# Nanobody edits against a STAS domain-containing protein

The target is a STAS domain-containing protein from Planobispora rosea.

Target sequence: MHRRTSPVRRFAVRSDLTAVVLDAAGVPFCDSVGLSALIGVLKQSQAAHKRLALSGVHGTLARLLALTGLAQAFEIHDDVQQAIQAIQAAGSGA

Starting nanobody, numbered sequentially along the chain: DVQLQESGGGLVQAGGSLRLSCAASGSILSLLSVGWWRQAPGKEREFVARIVSGSYTQLADSVKGRFTISIDSAENTLALQMNRLKPEDTAVYYCFALLDGQYWGQGTQVTVSS

Predicted structure:
Amino acid sequence: MHRRTSPVRRFAVRSDLTAVVLDAAGVPFCDSVGLSALIGVLKQSQAAHKRLALSGVHGTLARLLALTGLAQAFEIHDDVQQAIQAIQAAGSGA
Amino acid sequence: DVQLQESGGGLVQAGGSLRLSCAASGSILSLLSVGWWRQAPGKEREFVARIVSGSYTQLADSVKGRFTISIDSAENTLALQMNRLKPEDTAVYYCFALLDGQYWGQGTQVTVSS
């Protein structure tokens, strides 16, 4: 049985689970399969009306997002704390 | 394919306001991202504002507090409200959408006179 573990940390920011932060700080390498999986998560979040934020984007993931132009599809923050703050501010400000 | 058509550009004095609109051929809420970019003469196209997944808005630092981006889902349009315009905002403004690729409108000229 082949099992994969992802270094991406997931943070559910709101109690109603309408917002999630995916922390990529531990992900220095990403290939086309990994990018396709990320786009799948984005599309699923959009269909469910859930907010998805990325943090800690670097390395080959950052390069792939820039080369493909797909960075524009994502809410990206420098770190998890900034992503959480951005999500919490939107929830209070409505 | 997504077709985008901008409107609302023109000539305005510094301190004035303009509202840009972008009509999309398909459901705007089905797009991964929609936004506005601009290109001034002799410069590269630069980011202005975007809405990701219909809910997260981001504005470039140079326009924060002056510009507002919104979607009118009933009219299926993207809008950019531009207030307190400066001569440095002079550019061609492009509507942008991301779905299975990048889609751009033809652009609308905004000219801010001093």

All structures and binding effects described here are predicted by computation, and none has been measured.

## CDR2 and the end of CDR1

Candidate 1 makes two edits to the starting design, the first incumbent: V34I in CDR1, where the valine has no regular contact with the target, and S53L in CDR2, where the serine rests against target Q46. It comes out behind in the prediction and is set aside. Its placement on the target is uncertain. Leucine may be too bulky beside Q46, but the edits are not tested separately.

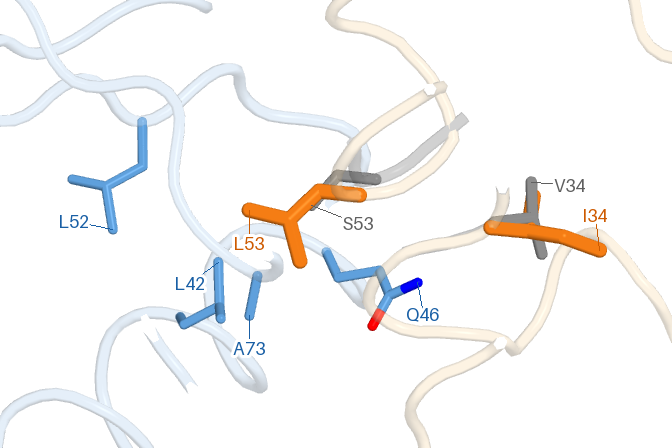
S53L and V34I overlaid on the incumbent's pose near target L42, Q46 and A73, with old side chains gray, new ones orange and target residues blue. Only one of the repeated predictions is pictured each time, with dashes for its possible hydrogen bonds; the text follows the consensus of the predictions, so the two can differ.

Candidate 2 carries V52S alone, replacing a CDR2 valine that lies against target A73 and F74. The edit is predicted to be advantageous, and the candidate becomes the incumbent. The serine still meets A73 and forms a hydrogen bond to the target's Q72 backbone, while the F74 contact and binder S53's contact with Q46 fall away. A small polar side chain probably suits this spot because it can pair with exposed backbone, which valine's cannot.

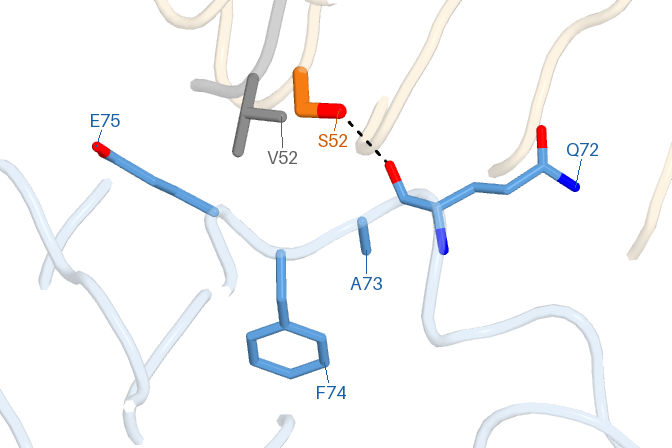
V52S beside target Q72, A73, F74 and E75.

Candidate 3 tests Y56N, removing a CDR2 ring that leans on target E75. It is expected to be a much weaker binder and is dropped. No reliable binding geometry emerges. Asparagine is shorter than tyrosine and probably cannot supply the same broad surface against the glutamate.

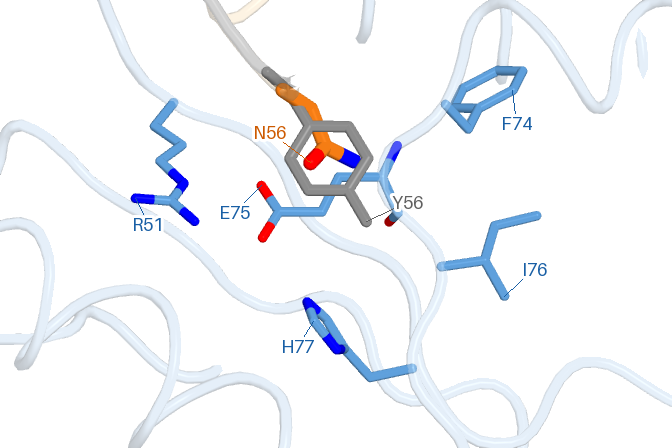
Y56N overlaid on the incumbent's pose near target R51, F74, E75 and H77.

## The loops around target Q46 and Q72

Candidate 4 combines L32I in CDR1, R50N in CDR2 and F96M in CDR3. Binder L32 touches target A73, R50 and F96 both lie against target Q72, and R50 also hydrogen-bonds to the backbone of Q72 and F74. The combination underperforms badly in silico, so the incumbent stays. The complex cannot be modelled with confidence. Asparagine may be too short to reach the backbone as arginine does, though any of the edits could contribute.

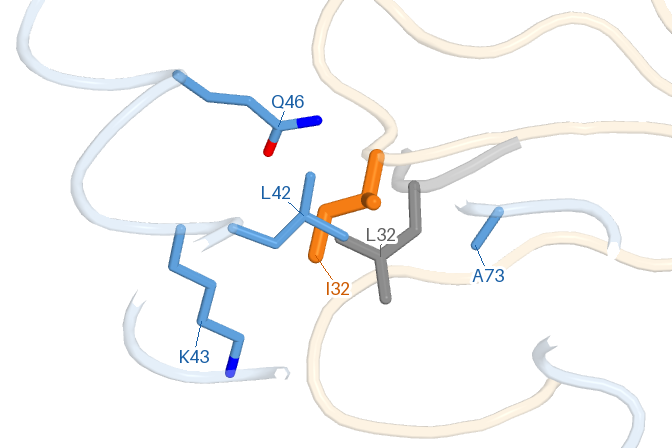
L32I among target L42, K43, Q46 and A73.

Candidate 5 brings together S53L, Y56F and, in CDR3, Q102E. In the incumbent, S53 only grazes target L42, Q46 and A73, Y56 rests on target E75, and Q102 brushes target T68 and G69. The set is predicted to be severely damaging and is discarded. With no dependable pose, the cost cannot be divided among added bulk, a missing hydroxyl and a new negative charge.

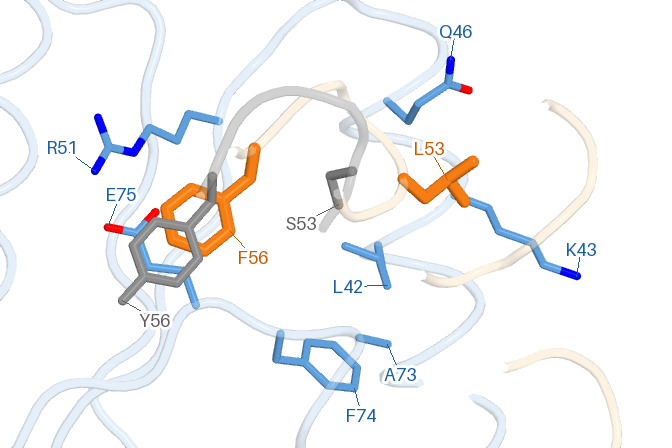
S53L and Y56F with target Q46, R51, A73, F74 and E75.

Candidate 6 introduces L32Q, S33Y and F96Q. Binder L32 contacts target A73, F96 contacts target Q72, and S33 of CDR1 sits against Q72 while hydrogen-bonding to its backbone. The prediction puts this candidate far behind, and it goes no further. Its docking is unresolved. Tyrosine may not fit where serine approaches the backbone so closely, and the glutamines also remove nonpolar surface.

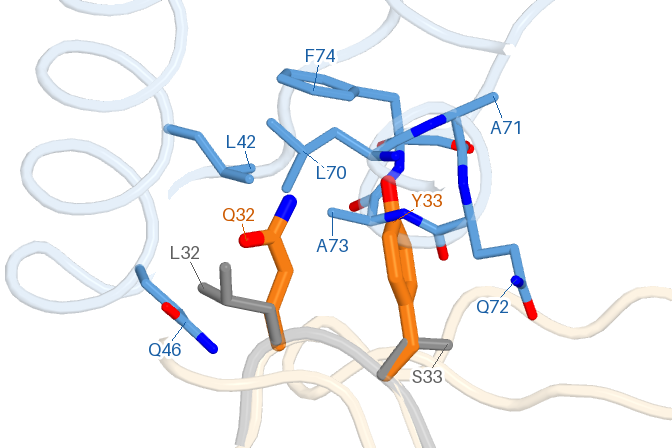
L32Q and S33Y overlaid on the incumbent's pose near target L42, Q46, Q72 and A73.

Candidate 7 pairs the CDR1 edits L29F and L31W with Q102E. Binder L29 skims target Q46, the backbone of L31 hydrogen-bonds to it, and Q102 lightly meets target T68 and G69. A weaker binder is expected, and the incumbent is kept. No trustworthy pose is obtained. Large rings could disturb the loop that presents its backbone to Q46, but the glutamate may equally be responsible.

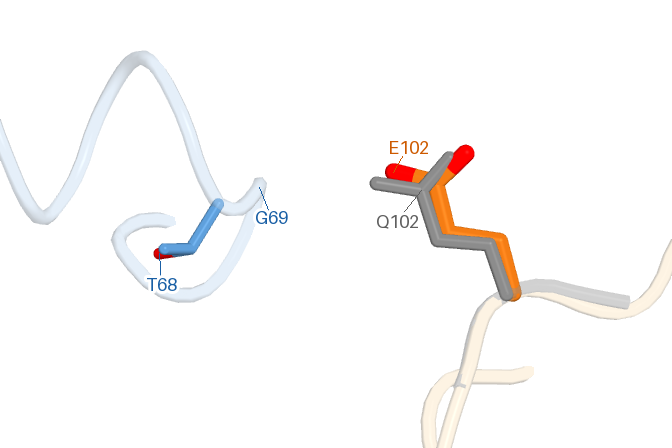
Q102E next to target T68 and G69.

## CDR3 and its neighbors

Candidate 8 makes the single edit L98P, at a CDR3 leucine nestled against target L70, Q72 and A73. It underperforms by a wide margin in silico and is rejected. The binder has no well-defined position on the target. Proline offers less reach, restricts the backbone and lacks an amide hydrogen, so it probably alters both the nonpolar contact and the loop's shape.

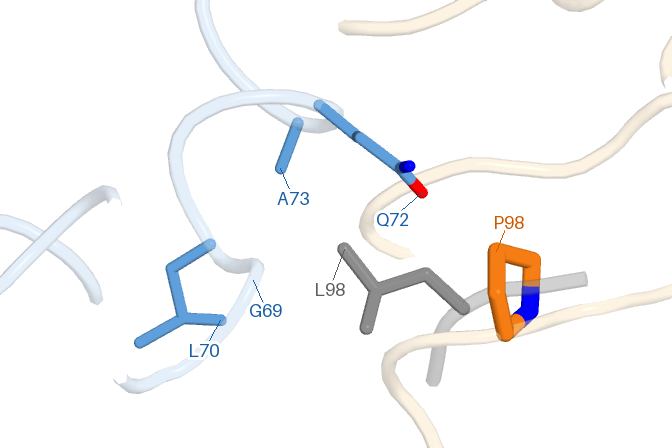
L98P facing target G69, L70, Q72 and A73.

Candidate 9 combines S33A, F96L and L98H. All three original residues touch target Q72, with S33 also bonding to its backbone and L98 extending to target L70 and A73. These edits are predicted to be damaging and are not retained. The pose is again uncertain. Losing the serine hydroxyl, losing the aromatic ring and placing a polar histidine by L70 are all plausible costs.

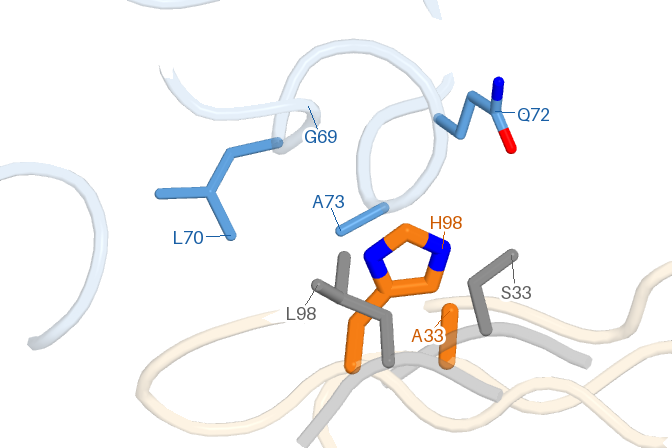
L98H and S33A near target G69, L70, Q72 and A73.

Candidate 10 joins V34I with Q102R. Binder V34 makes no persistent contact, and Q102 has only a glancing one with target T68 and G69. The pair outperforms the incumbent in silico and replaces it. R102 hydrogen-bonds to the backbone of target L67 and T68, I34 stays out of the interface, and framework W37 loses its contact with target Q72. Arginine's length and hydrogen-bond donors suit exposed carbonyls, making it the likelier source of the gain, although an indirect effect of I34 is not excluded.

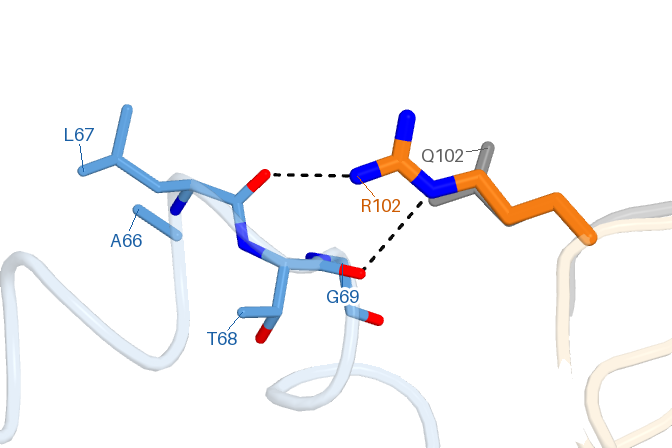
Q102R alongside target A66, L67, T68 and G69.

Candidate 11 alters CDR3 with L98I, L99N and G101I. Of the old residues only L98 consistently engages the target, at L70, Q72 and A73. This candidate comes out ahead in the prediction and is the new incumbent. I98 keeps the same partners, N99 grazes target K43, and I101 grazes L70. Elsewhere, binder L32 gains target I39 and L42, framework F47 meets Q72, and both L32 and S52 lose A73. The binder may be settling better against the target's nonpolar helical surface, but no single edit can be credited.

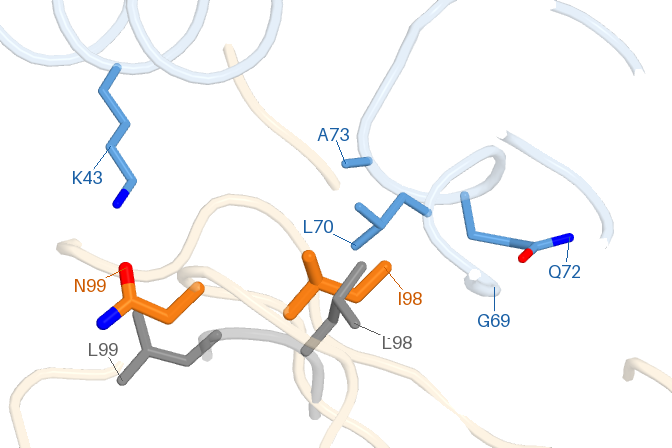
L98I and L99N with target K43, L70, Q72 and A73.

Candidate 12 carries L29F, L32M and, in CDR3, D100Y. The backbone of binder L29 hydrogen-bonds to target Q46, L32 lies against target I39, L42 and K43, and D100 lightly touches K43 and target L70. It is expected to be a far weaker binder and is abandoned. F29 leaves the interface, M32 adds target A73, and Y100 reaches I39. Binder W37 regains target Q72 and N99 bonds to K43, but F96 loses Q72 and I98 loses L70. The new contacts apparently do not compensate for those lost, and removing a negative charge near K43 may add to the cost.

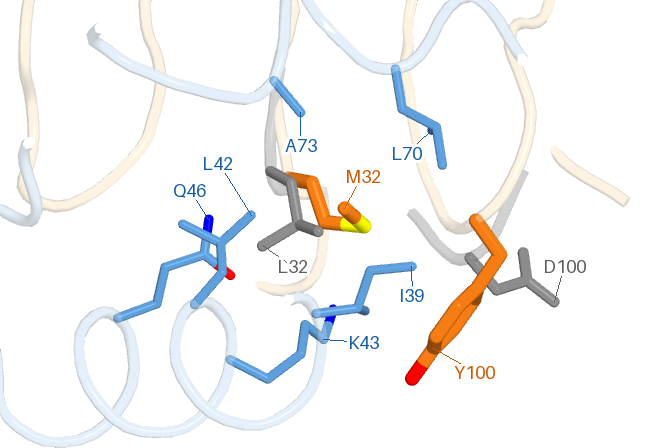
L32M and D100Y among target I39, L42, K43, L70 and A73.

Candidate 13 combines Y56F with the reversions I98L and I101G. Binder Y56 rests on target E75, I98 on target L70, Q72 and A73, and I101 just reaches L70. It falls behind in the prediction, leaving the incumbent in place. F56 and L98 keep their predecessors' partners, whereas G101 has none. Binder L32 loses target I39, and R102 loses target G69. The isoleucines may help position CDR3, though the missing tyrosine hydroxyl could also matter.

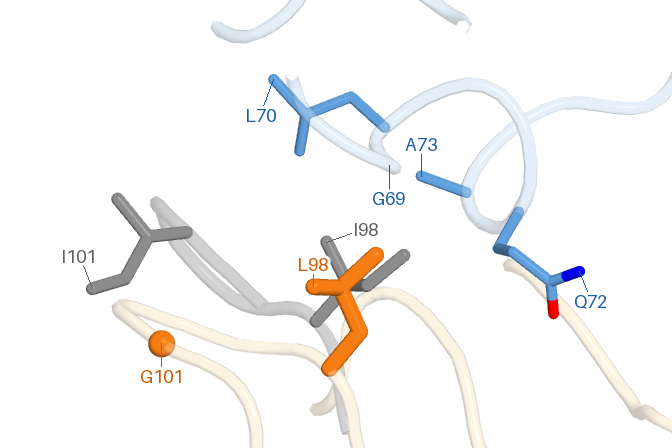
I98L and I101G near target G69, L70, Q72 and A73.

## The loops spanning target K43 to E75

Candidate 14 makes S30K in CDR1 with R50K and G54A in CDR2. Binder S30 brushes target Q46, G54 has no lasting contact, and R50 lies against target Q72 while bonding to the backbone of Q72 and F74. The set is predicted to be advantageous and is carried forward as the incumbent. K50 preserves arginine's interactions and adds a hydrogen bond to the Q72 side chain, and A54 meets target R51. K30 remains peripheral, and binder L29 loses its backbone bond to Q46. Lysine's compact charged tip may fit better beside Q72 while the alanine methyl extends the interface, but their shares are unknown.

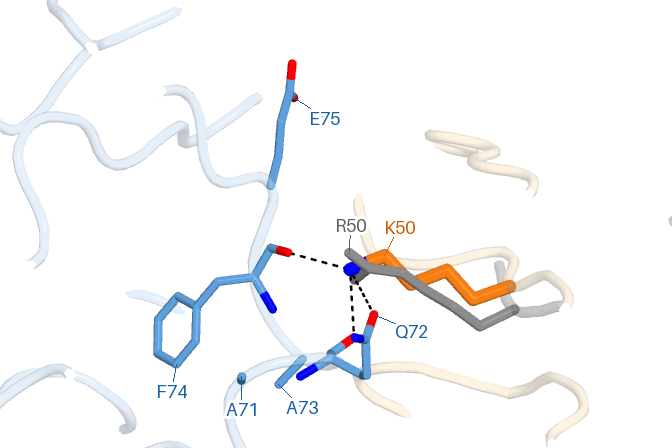
R50K beside target A71, Q72, A73, F74 and E75.

Candidate 15 enlarges side chains through K30R, L32F and F96W. Binder K30 skims target Q46, L32 sits against target I39, L42 and K43, and F96 meets target Q72. In silico it underperforms heavily and is not kept. R30 makes a backbone hydrogen bond to Q46, F32 spreads to Q46 and target A73, W96 stays on Q72, and binder Y56 gains target R51. However, binder K50 and I98 no longer fit snugly against Q72. The larger rings may disrupt the arrangement around this glutamine.

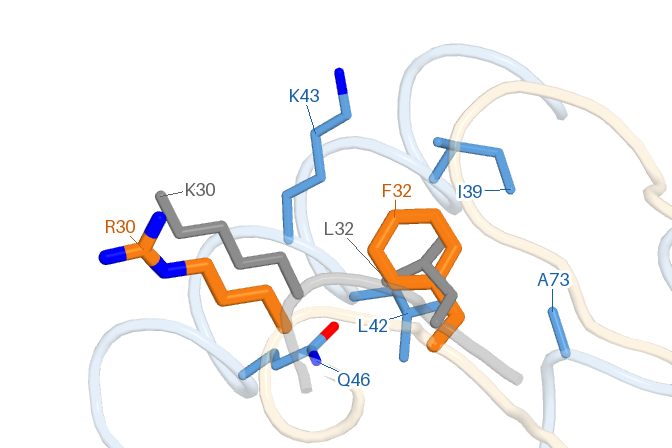
L32F and K30R with target I39, L42, K43, Q46 and A73.

Candidate 16 consists of K30R, Y56I and I98L. The residues replaced are, respectively, at the edge of target Q46, against target E75, and against target L70, Q72 and A73. The prediction places it far behind the incumbent, which stands. No convincing pose is found. Loss of the ring at binder position 56 is a reasonable suspect given Y56N, but the other edits are not cleared.

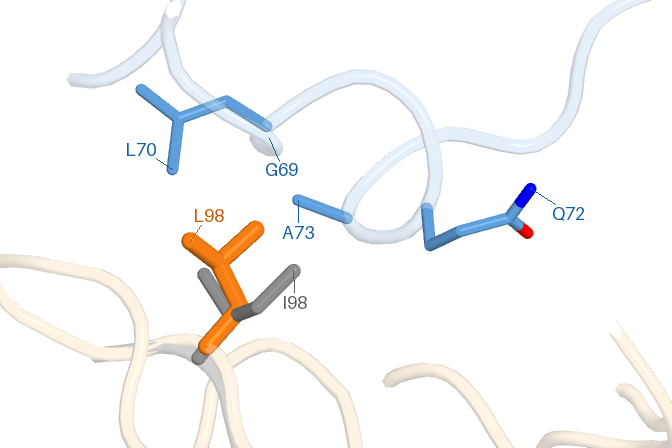
I98L overlaid on the incumbent's pose near target G69, L70, Q72 and A73.

Candidate 17 applies K30S, I98L and N99G. Binder K30 and N99 make only faint contact with target Q46 and K43, respectively, while I98 covers target L70, Q72 and A73. It is expected to be a much weaker binder and is set aside. L98 retains these partners, but S30 and G99 do not engage the target. Binder F47 leaves Q72, K50 loses its bond to the Q72 side chain, and the salt bridge from binder D100 to K43 disappears. Glycine may loosen CDR3, although the effect is not isolated.

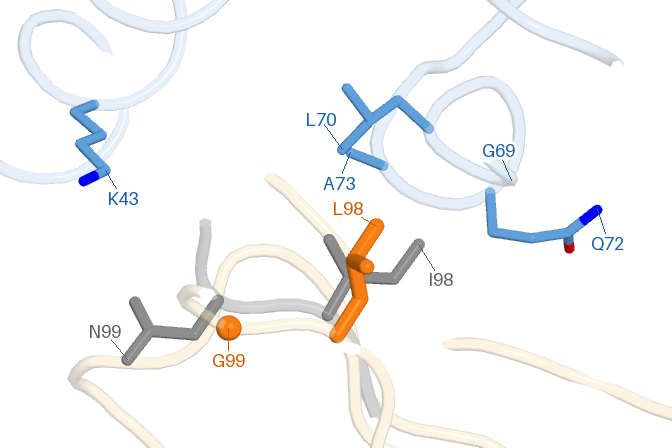
I98L and N99G near target K43, L70, Q72 and A73.

Candidate 18 tests L32D alone, replacing the leucine that lies against target I39, L42 and K43. The edit is predicted to be damaging and is not adopted. D32 stays against L42 and K43 and forms a salt bridge with the lysine, to which binder N99 also hydrogen-bonds. The I39 contact and binder L31's backbone bond to target Q46 are lost. The charge pair probably cannot repay the cost of placing a carboxylate on a largely nonpolar patch.

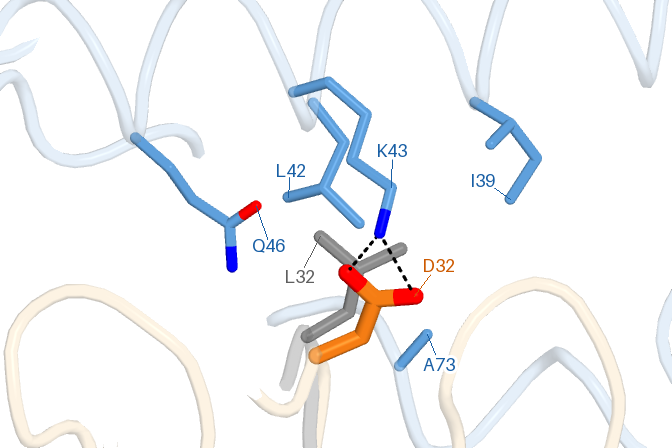
L32D among target I39, L42, K43, Q46 and A73.

## What the target wants from a binder

Candidate 14 is the best design overall. It comes out far ahead of the start in the prediction, has a confidently modelled interface, and carries S30K, V34I, R50K, V52S, G54A, L98I, L99N, G101I and Q102R.

Final sequence: DVQLQESGGGLVQAGGSLRLSCAASGSILKLLSIGWWRQAPGKEREFVAKISSASYTQLADSVKGRFTISIDSAENTLALQMNRLKPEDTAVYYCFAINDIRYWGQGTQVTVSS

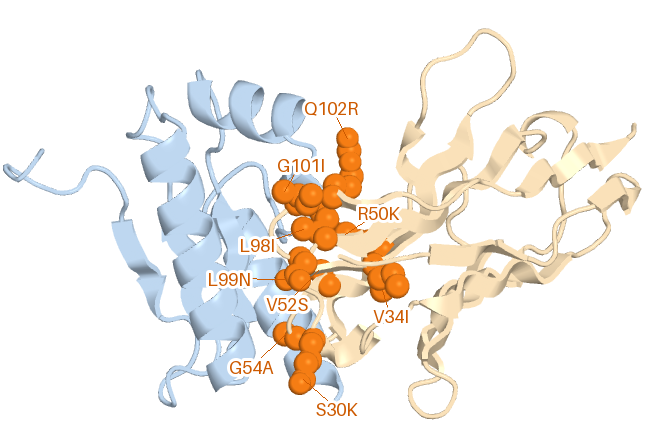
The final complex, with the target pale blue, the binder pale orange and side chains that differ from the start shown as orange spheres.

The predictions favor a close fit around target Q72. Binder S33 bonds to its backbone, K50 bonds to its side chain and to the backbone of Q72 and F74, and F47, F96 and I98 lie against it. Exposed target backbone appears to reward hydrogen-bond donors: serine at binder position 52 helps on its own, and arginine at 102 belongs to a favorable pair of edits, though in the final model it simply rests on target G69.

Medium-sized aliphatic side chains are favored on the nonpolar patches, with binder L32 on target I39 and L42, and I98 on target L70 and A73. Around them, the best model has binder D100 paired with target K43, the L31 backbone and S53 at target Q46, A54 at target R51, and the Y56 ring on target E75.

The predictions argue most directly against aspartate at binder position 32, asparagine at 56 and proline at 98. Aromatic substitutions in CDR1, leucine at 53, glutamate at 102 and replacements of F96 also fare poorly, but only in combinations, so their individual costs remain uncertain. Added contacts are not favored when they come at the expense of the fit around Q72.